Student: The target is the ascorbate-specific PTS system EIIA component from Bacillaceae: MIREEIQGVDFKMSLIENNSILLNQEADTWQEAVKMVVDLLVKAGTVTEEYYDKIIKSTEELGAYYILCPKMAMPHARPGDYVLKDSFSFLTLKKPVLFPGEQEVDVLVCLAATNSDNHLEQALPQIATFFSQDQIFEKIYRSATAEDLLKLI

The starting minibinder is: QMEEFFELKMRLLRIMEELMKAENEEEFERLKEEFLEYLERLMELFEEFPDDDGDDEFVDDILEALYYWLEMAKILRRKRREKRKKKQ

Predicted starting complex, target first:
Amino acid sequence: MIREEIQGVDFKMSLIENNSILLNQEADTWQEAVKMVVDLLVKAGTVTEEYYDKIIKSTEELGAYYILCPKMAMPHARPGDYVLKDSFSFLTLKKPVLFPGEQEVDVLVCLAATNSDNHLEQALPQIATFFSQDQIFEKIYRSATAEDLLKLI
Amino acid sequence: QMEEFFELKMRLLRIMEELMKAENEEEFERLKEEFLEYLERLMELFEEFPDDDGDDEFVDDILEALYYWLEMAKILRRKRREKRKKKQ
């Protein structure tokens, strides 16, 4: 038995611990952008490579259901064996890409939850809180470093 | 029912975009009321599904949107109260 207690995921601490912020990138397609934001978590060891494929498949079948805020996408798939640890990654793009449904996105927050309760009750409310701040997109666009972005959380 | 969810989602997204651009209190309060009205309609749509539909990805999408936007609604209500205090 692992002695460490499994605790809820904290948005800021996850980004710090996983070194999972990547700013001002370029992507030509939404699939490329999703790959970039998911790969931050693959590198951190919190998801397997299969997570990307699951997200792409569900997006193609159901549309971009995870766009609930203009300009921002929250790519994720249902919890499964490909999520090893609750985690977040954060990507910004120099220019927006079109997601299914003709929706322009230039900020991606990848969510990975080990179960539905953590996704619904911990991950989503923290993202909603962050994106509810006054002029948050202007502040995000002005962030040059991960440290700059972390000061907004 | 899928068409209804999509229409509600697109309206809620449009209202959120307008809220981010709102420049005065009257416009902000009107948009807040409109957001809450559409969110209530989304809750009514969710209630139309049987309690045992936990395997339905469409129902999961509605539930996810509700969790996100109900949190936004709580935040928007606080902003209204804070602005009224500052205008003293």

Every structure and binding effect here comes from computation, not experiment.

The first step mutates the binder with L13A, E64D, Y68F and I75L. On the target, Leu13 touches Leu68 and Cys69, Glu64 hydrogen-bonds to His76 and His119, Tyr68 nestles among Leu68, Met74, Ile127 and Ala128, and Ile75 meets Thr129 and Ser132. Would binding suffer?

Tutor: Yes, predicted binding suffers. Asp64, Phe68 and Leu75 preserve those contacts, but Ala13 hardly reaches the target, and binder Met16 and Met20 leave target Pro70. Helix 1 may be loosening.

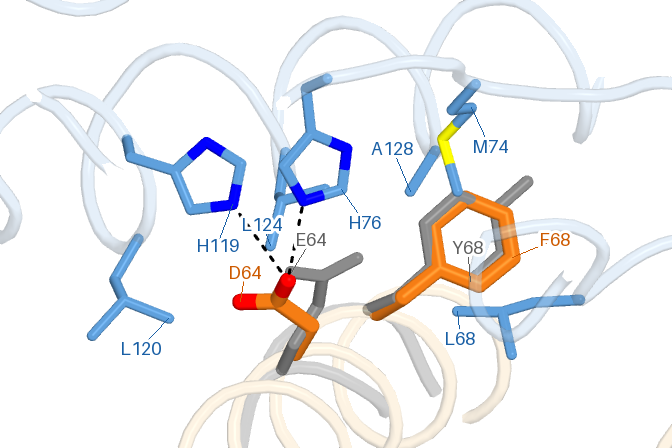
Y68F and E64D near target Leu68, Met74, His76 and His119, with old side chains gray, new ones orange and target residues blue. Each close-up shows one of several predicted models, with close polar atoms joined by dashes; the discussion ignores those that don't recur across predictions.

Student: Binder Glu17 rests on target Pro70. Does E17N with Y68L improve or worsen binding?

Tutor: It worsens predicted binding greatly, leaving no reliable pose. Leucine may underfill the ring's hydrophobic site, though E17N could contribute.

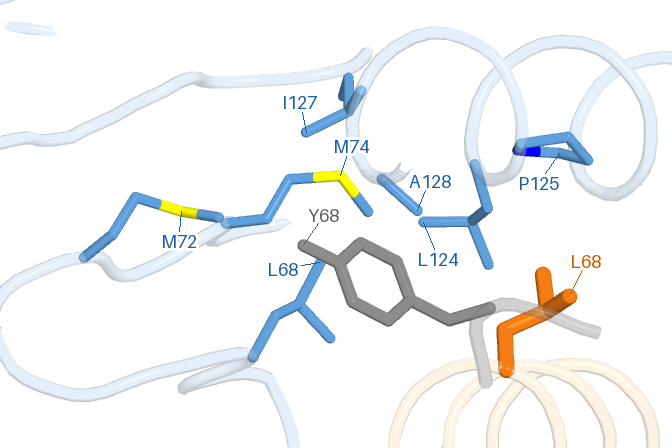
Y68L near target Leu68, Met74 and Ile127.

Student: Binder Met16 touches target Cys69 and Pro70; binder Glu71, target Pro125 and Ala128. True or false: M16H, Y68F, E71R and I75M weaken binding.

Tutor: True, predicted binding weakens. All four positions keep their partners and Phe68 adds target Cys69, so contacts don't explain it.

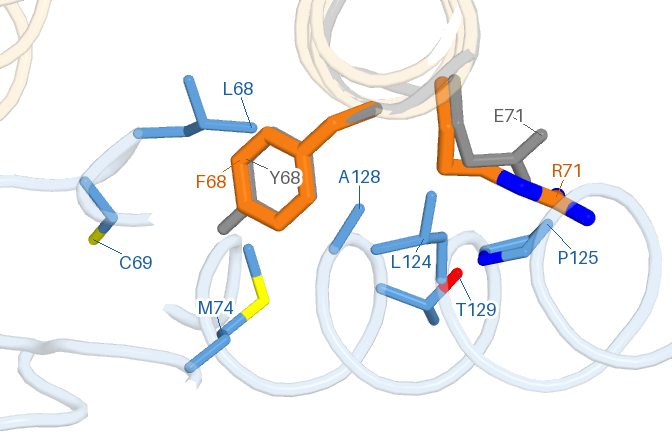
Y68F and E71R near target Leu68, Pro125 and Ala128.

Student: Binder Lys9 hydrogen-bonds to target Ala64's backbone, and binder Met20 touches target Pro70 and Phe137. Do K9E and M20A damage the interface?

Tutor: Yes, predicted binding falls sharply, with no dependable pose. Glutamate cannot donate lysine's hydrogen bond, and alanine offers less packing; either could matter.

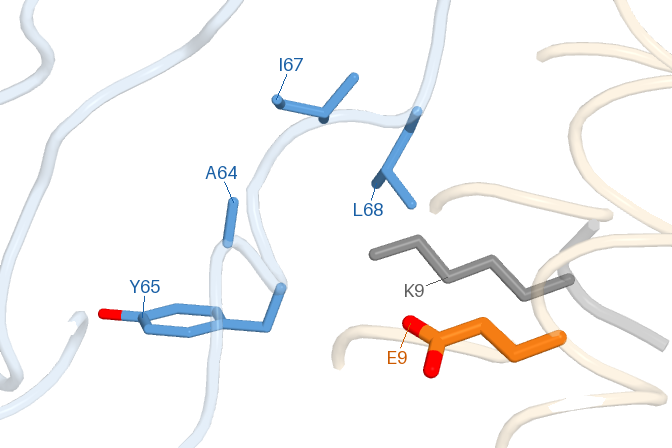
K9E laid onto the earlier pose, near target Ala64 and Tyr65.

Student: Binder Tyr67 leans on target Leu120. Say whether E17W, E64F, Y67F and E71Y raise binding.

Tutor: They don't; predicted binding plunges and the pose is uncertain. Phe64 cannot hydrogen-bond to the target histidines, one possible cause.

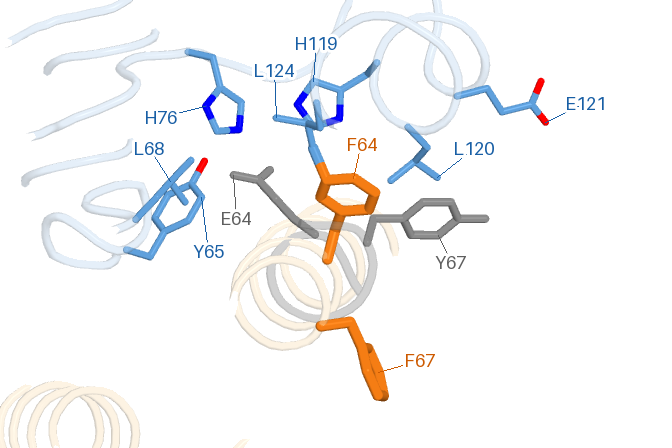
E64F and Y67F near target His76, His119 and Leu120.

Student: Binder Asp55, in a loop, grazes target Arg78. Does K9R with D55H retain, exceed or fall short of baseline binding?

Tutor: It falls far short in the prediction. Arg9 lies against target Tyr65 and Leu68 without the backbone bond, His55 has no lasting contact, and binder Met16 and Met20 leave target Pro70. Arginine may seat helix 1 differently.

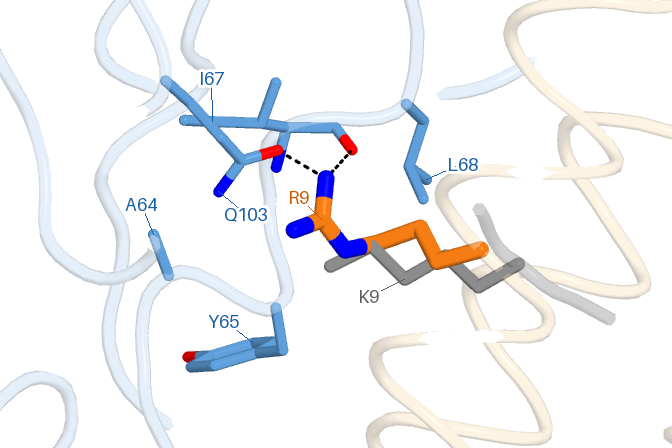
K9R near target Ala64, Tyr65 and Leu68.

Student: Would binding suffer with L13E, M20K, D55N and E64R, at positions facing target Leu68, Pro70, Arg78 and His119, respectively?

Tutor: Yes, severely in the prediction, and no trustworthy pose emerges. Charges replacing hydrophobic side chains, or arginine crowding the histidines, could be responsible.

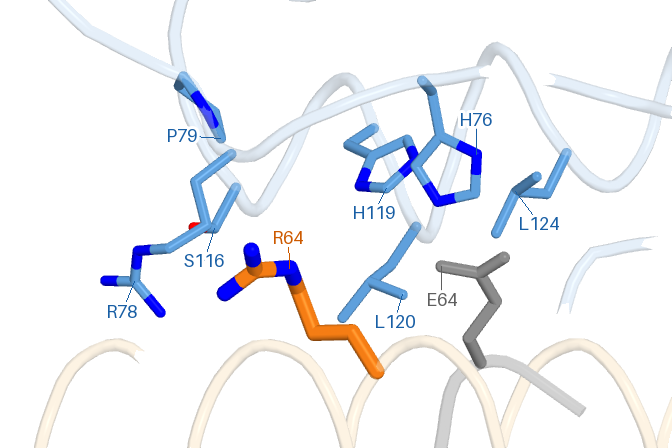
E64R near target His76, Arg78 and His119.

Student: Binder Asp61 contacts target Tyr65. Do L13R, M16R, D61R and Y67S improve or worsen binding?

Tutor: They greatly worsen predicted binding, leaving placement unresolved. Arginines probably suit the nonpolar patch around target Leu68 and Pro70 poorly.

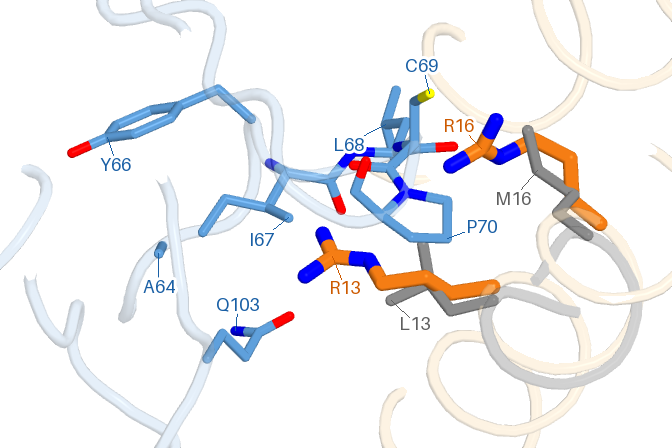
M16R and L13R laid onto the earlier pose, near target Leu68, Cys69 and Pro70.

Student: Binder Trp69 lies against target Leu68 and hydrogen-bonds to its backbone. True or false: E64T with W69P weakens binding.

Tutor: True, predicted binding is far weaker, without a credible pose. Proline removes the indole and probably disrupts helix 3.

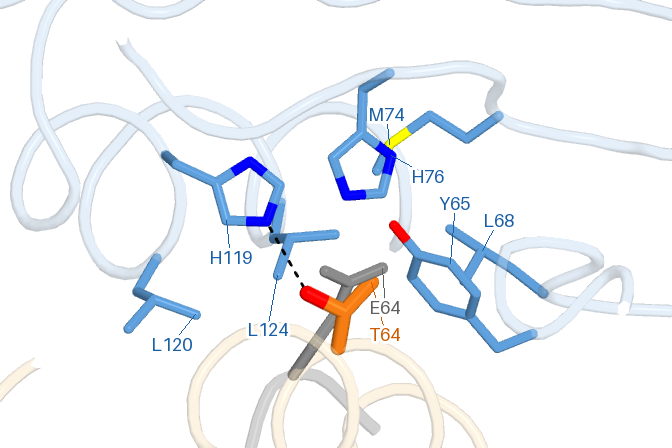
E64T near target His76, His119 and Leu124.

Student: Binder Glu57 touches target Leu62, near the like-charged target Glu61. Do M20N and E57S damage the interface?

Tutor: No, predicted binding holds, and the baseline stays. Ser57 keeps target Leu62, while Asn20 and binder Met72 lose contact. Reduced repulsion may offset lost packing.

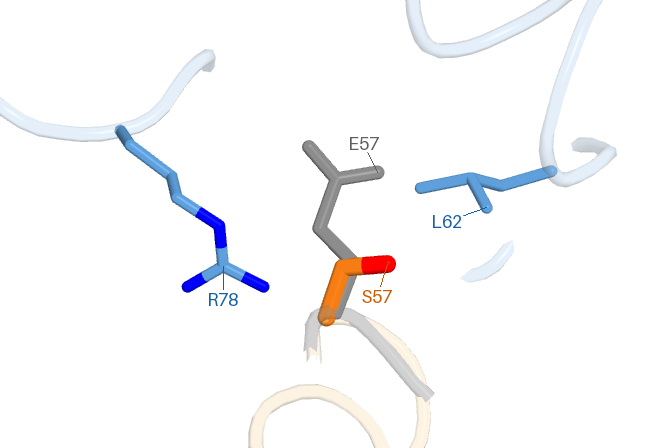
E57S near target Leu62 and Arg78.

Student: Binder Lys32, on helix 2, has no stable target contact. Say whether L13A, K32M, Y68F and E71Y raise binding.

Tutor: They do in the prediction, and all four enter the baseline. Tyr71 hydrogen-bonds to target Leu120's backbone and covers target Leu124 and Pro125. Phe68 keeps its site, Ala13 only brushes the target, and Met32 stays clear. Binder Lys9 switches to target Ile67's backbone, while binder Met2 and Phe6 reach target Leu62 and Gly101. Tyr71 plausibly helps, but isn't isolated.

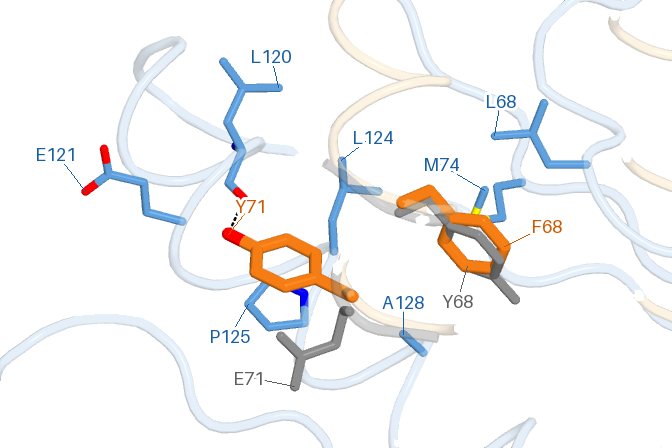
Y68F and E71Y near target Leu68, Leu120, Leu124 and Pro125.

Student: Binder Asp55 now salt-bridges target Arg78, binder Glu57 hydrogen-bonds to target Ser58, and binder Leu63 grazes target Leu120. Does the E17A, D55G, E57R, L63M variant retain, exceed or fall short of baseline binding?

Tutor: It falls short in the prediction. Ala17 keeps target Pro70 and Met63 meets target Leu120, but Gly55 loses Arg78 and Arg57 brings positive charge beside it, probably unfavorably. Binder Tyr71's hydrogen bond also disappears.

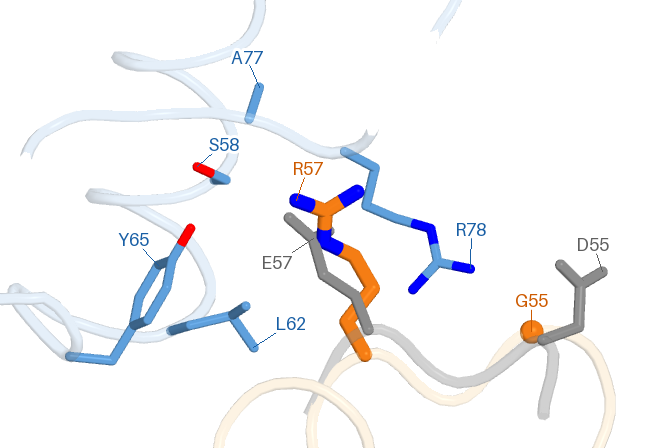
E57R and D55G near target Ser58, Leu62 and Arg78.

Student: Binder Met16 now lacks steady contact, while binder Glu64 still bonds both target histidines. Would binding suffer with M16Q and E64T?

Tutor: No, predicted binding improves, and both join the baseline. Thr64 keeps the bond to target His119 and touches target Leu124; Gln16 skims target Leu68 and Cys69. Binder Ala13 gains target Pro70, though Asp55 loses its salt bridge. Compact threonine may fit better, suggesting proline was the earlier problem.

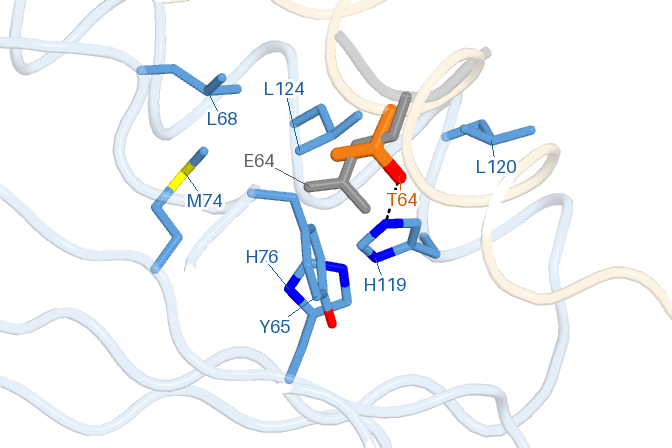
E64T near target His76, His119 and Leu124.

Student: Binder Asp60 salt-bridges target Arg78, binder Ala65 touches target Leu68, and binder Lys79 hydrogen-bonds to target Ser132's backbone. Do D60K, A65L, Y67E and K79V improve or worsen binding?

Tutor: They worsen predicted binding greatly, and the binder docks differently. Lys60 meets Arg78 without a salt bridge, Leu65 moves to target Leu62 and Tyr65, Glu67 keeps target Leu120, and Val79 loses the hydrogen bond. Charge reversal and added bulk are plausible causes.

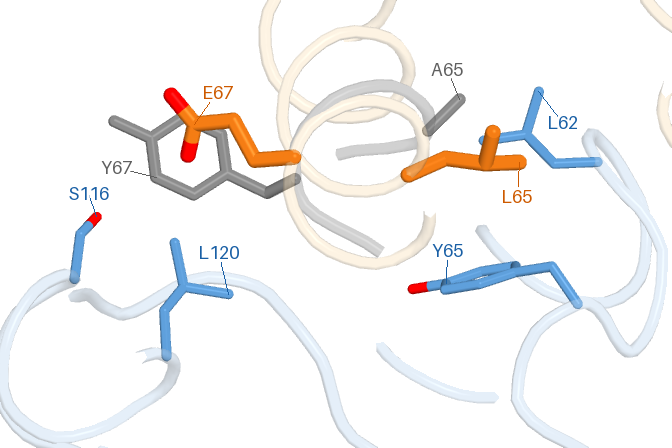
A65L and Y67E, with the binders overlaid, near target Leu62, Tyr65 and Leu120.

Student: Binder Met20 now touches target Ser132; binder Asp55 and Glu57 contact target Arg78. True or false: M20Q, D55S, E57N and Y71S weaken binding.

Tutor: True, predicted binding weakens greatly. Gln20 bonds to target Phe131's backbone, but Ser55 and Asn57 largely release Arg78, and Ser71 keeps only target Pro125. Serine probably cannot span tyrosine's site.

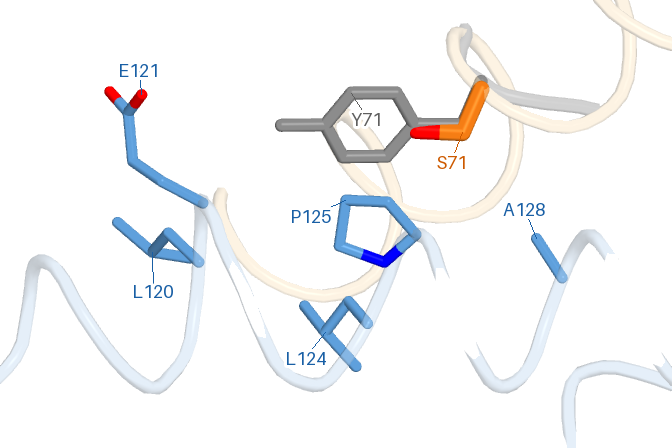
Y71S near target Leu120, Leu124 and Pro125.

Student: Do Q16K and D60R, facing target Cys69 and Arg78 respectively, damage the interface?

Tutor: Yes, predicted binding drops steeply and the pose shifts. Lys16 makes no lasting contact, Arg60 only brushes target Ser116, and binder Lys9 loses its backbone bond. Repulsion from Arg78 would fit both reversals at position 60.

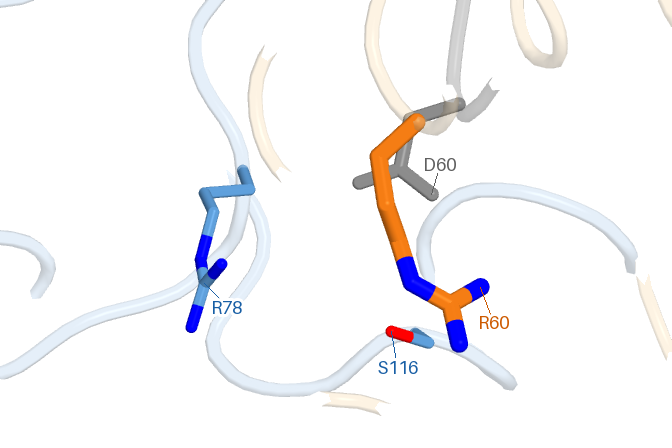
D60R near target Arg78 and Ser116.

Student: Say whether Q16F, E17A, D55M and Y71E, facing target Cys69, Pro70, Arg78 and Leu120 respectively, raise binding.

Tutor: They don't; predicted binding is far lower. Phe16 meets Cys69 and Ala17 keeps Pro70, but Met55 leaves Arg78, which binder Asp56 now salt-bridges. Glu71 touches target Pro125 and Ala128 without tyrosine's hydrogen bond, a likely cost.

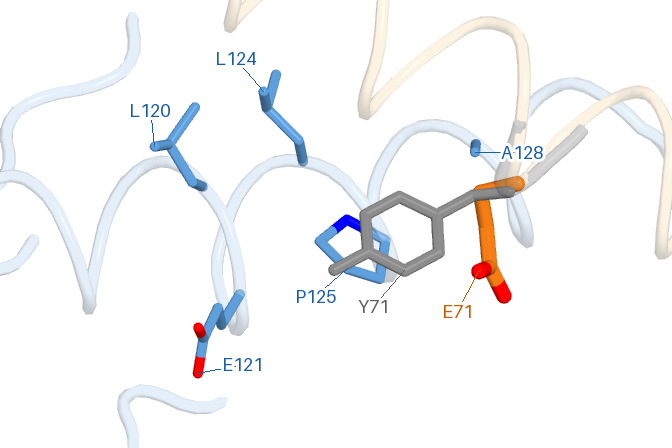
Y71E near target Leu120, Pro125 and Ala128.

Student: Which design is best overall?

Tutor: The one with L13A, M16Q, K32M, E64T, Y68F and E71Y, predicted to bind far better than the start: QMEEFFELKMRLARIQEELMKAENEEEFERLMEEFLEYLERLMELFEEFPDDDGDDEFVDDILTALYFWLYMAKILRRKRREKRKKKQ

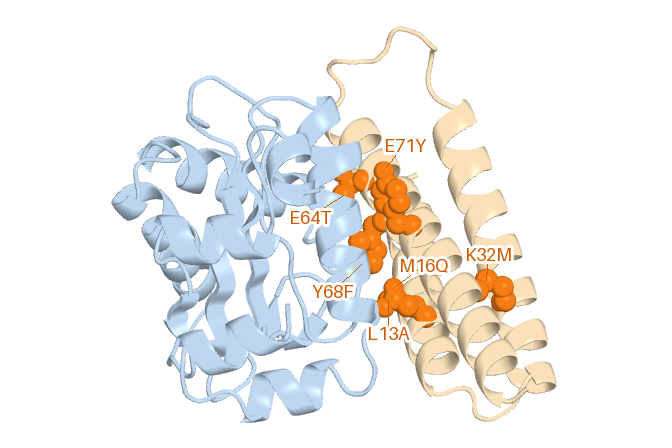
The final complex, with the target pale blue, the binder pale orange and mutated side chains as orange spheres.

Student: What does this target want?

Tutor: The predictions favor a hydrophobic helix 3 face with precise hydrogen bonds: binder Phe68 among target Leu68, Met74 and Ile127, binder Trp69 bonding to target Leu68's backbone, and binder Tyr71 reaching target Leu120's backbone. Binder position 64 suits a small polar side chain like threonine beside target His119. Binder Lys9 anchors helix 1 to the target backbone, while binder Asp60 and the Asp55 loop hold target Arg78.

They disfavor positive charge near Arg78, proline within helix 3, bulky residues at binder position 64, and replacing Lys9 or Tyr71. Since mutations always came in groups, these individual preferences remain inferences.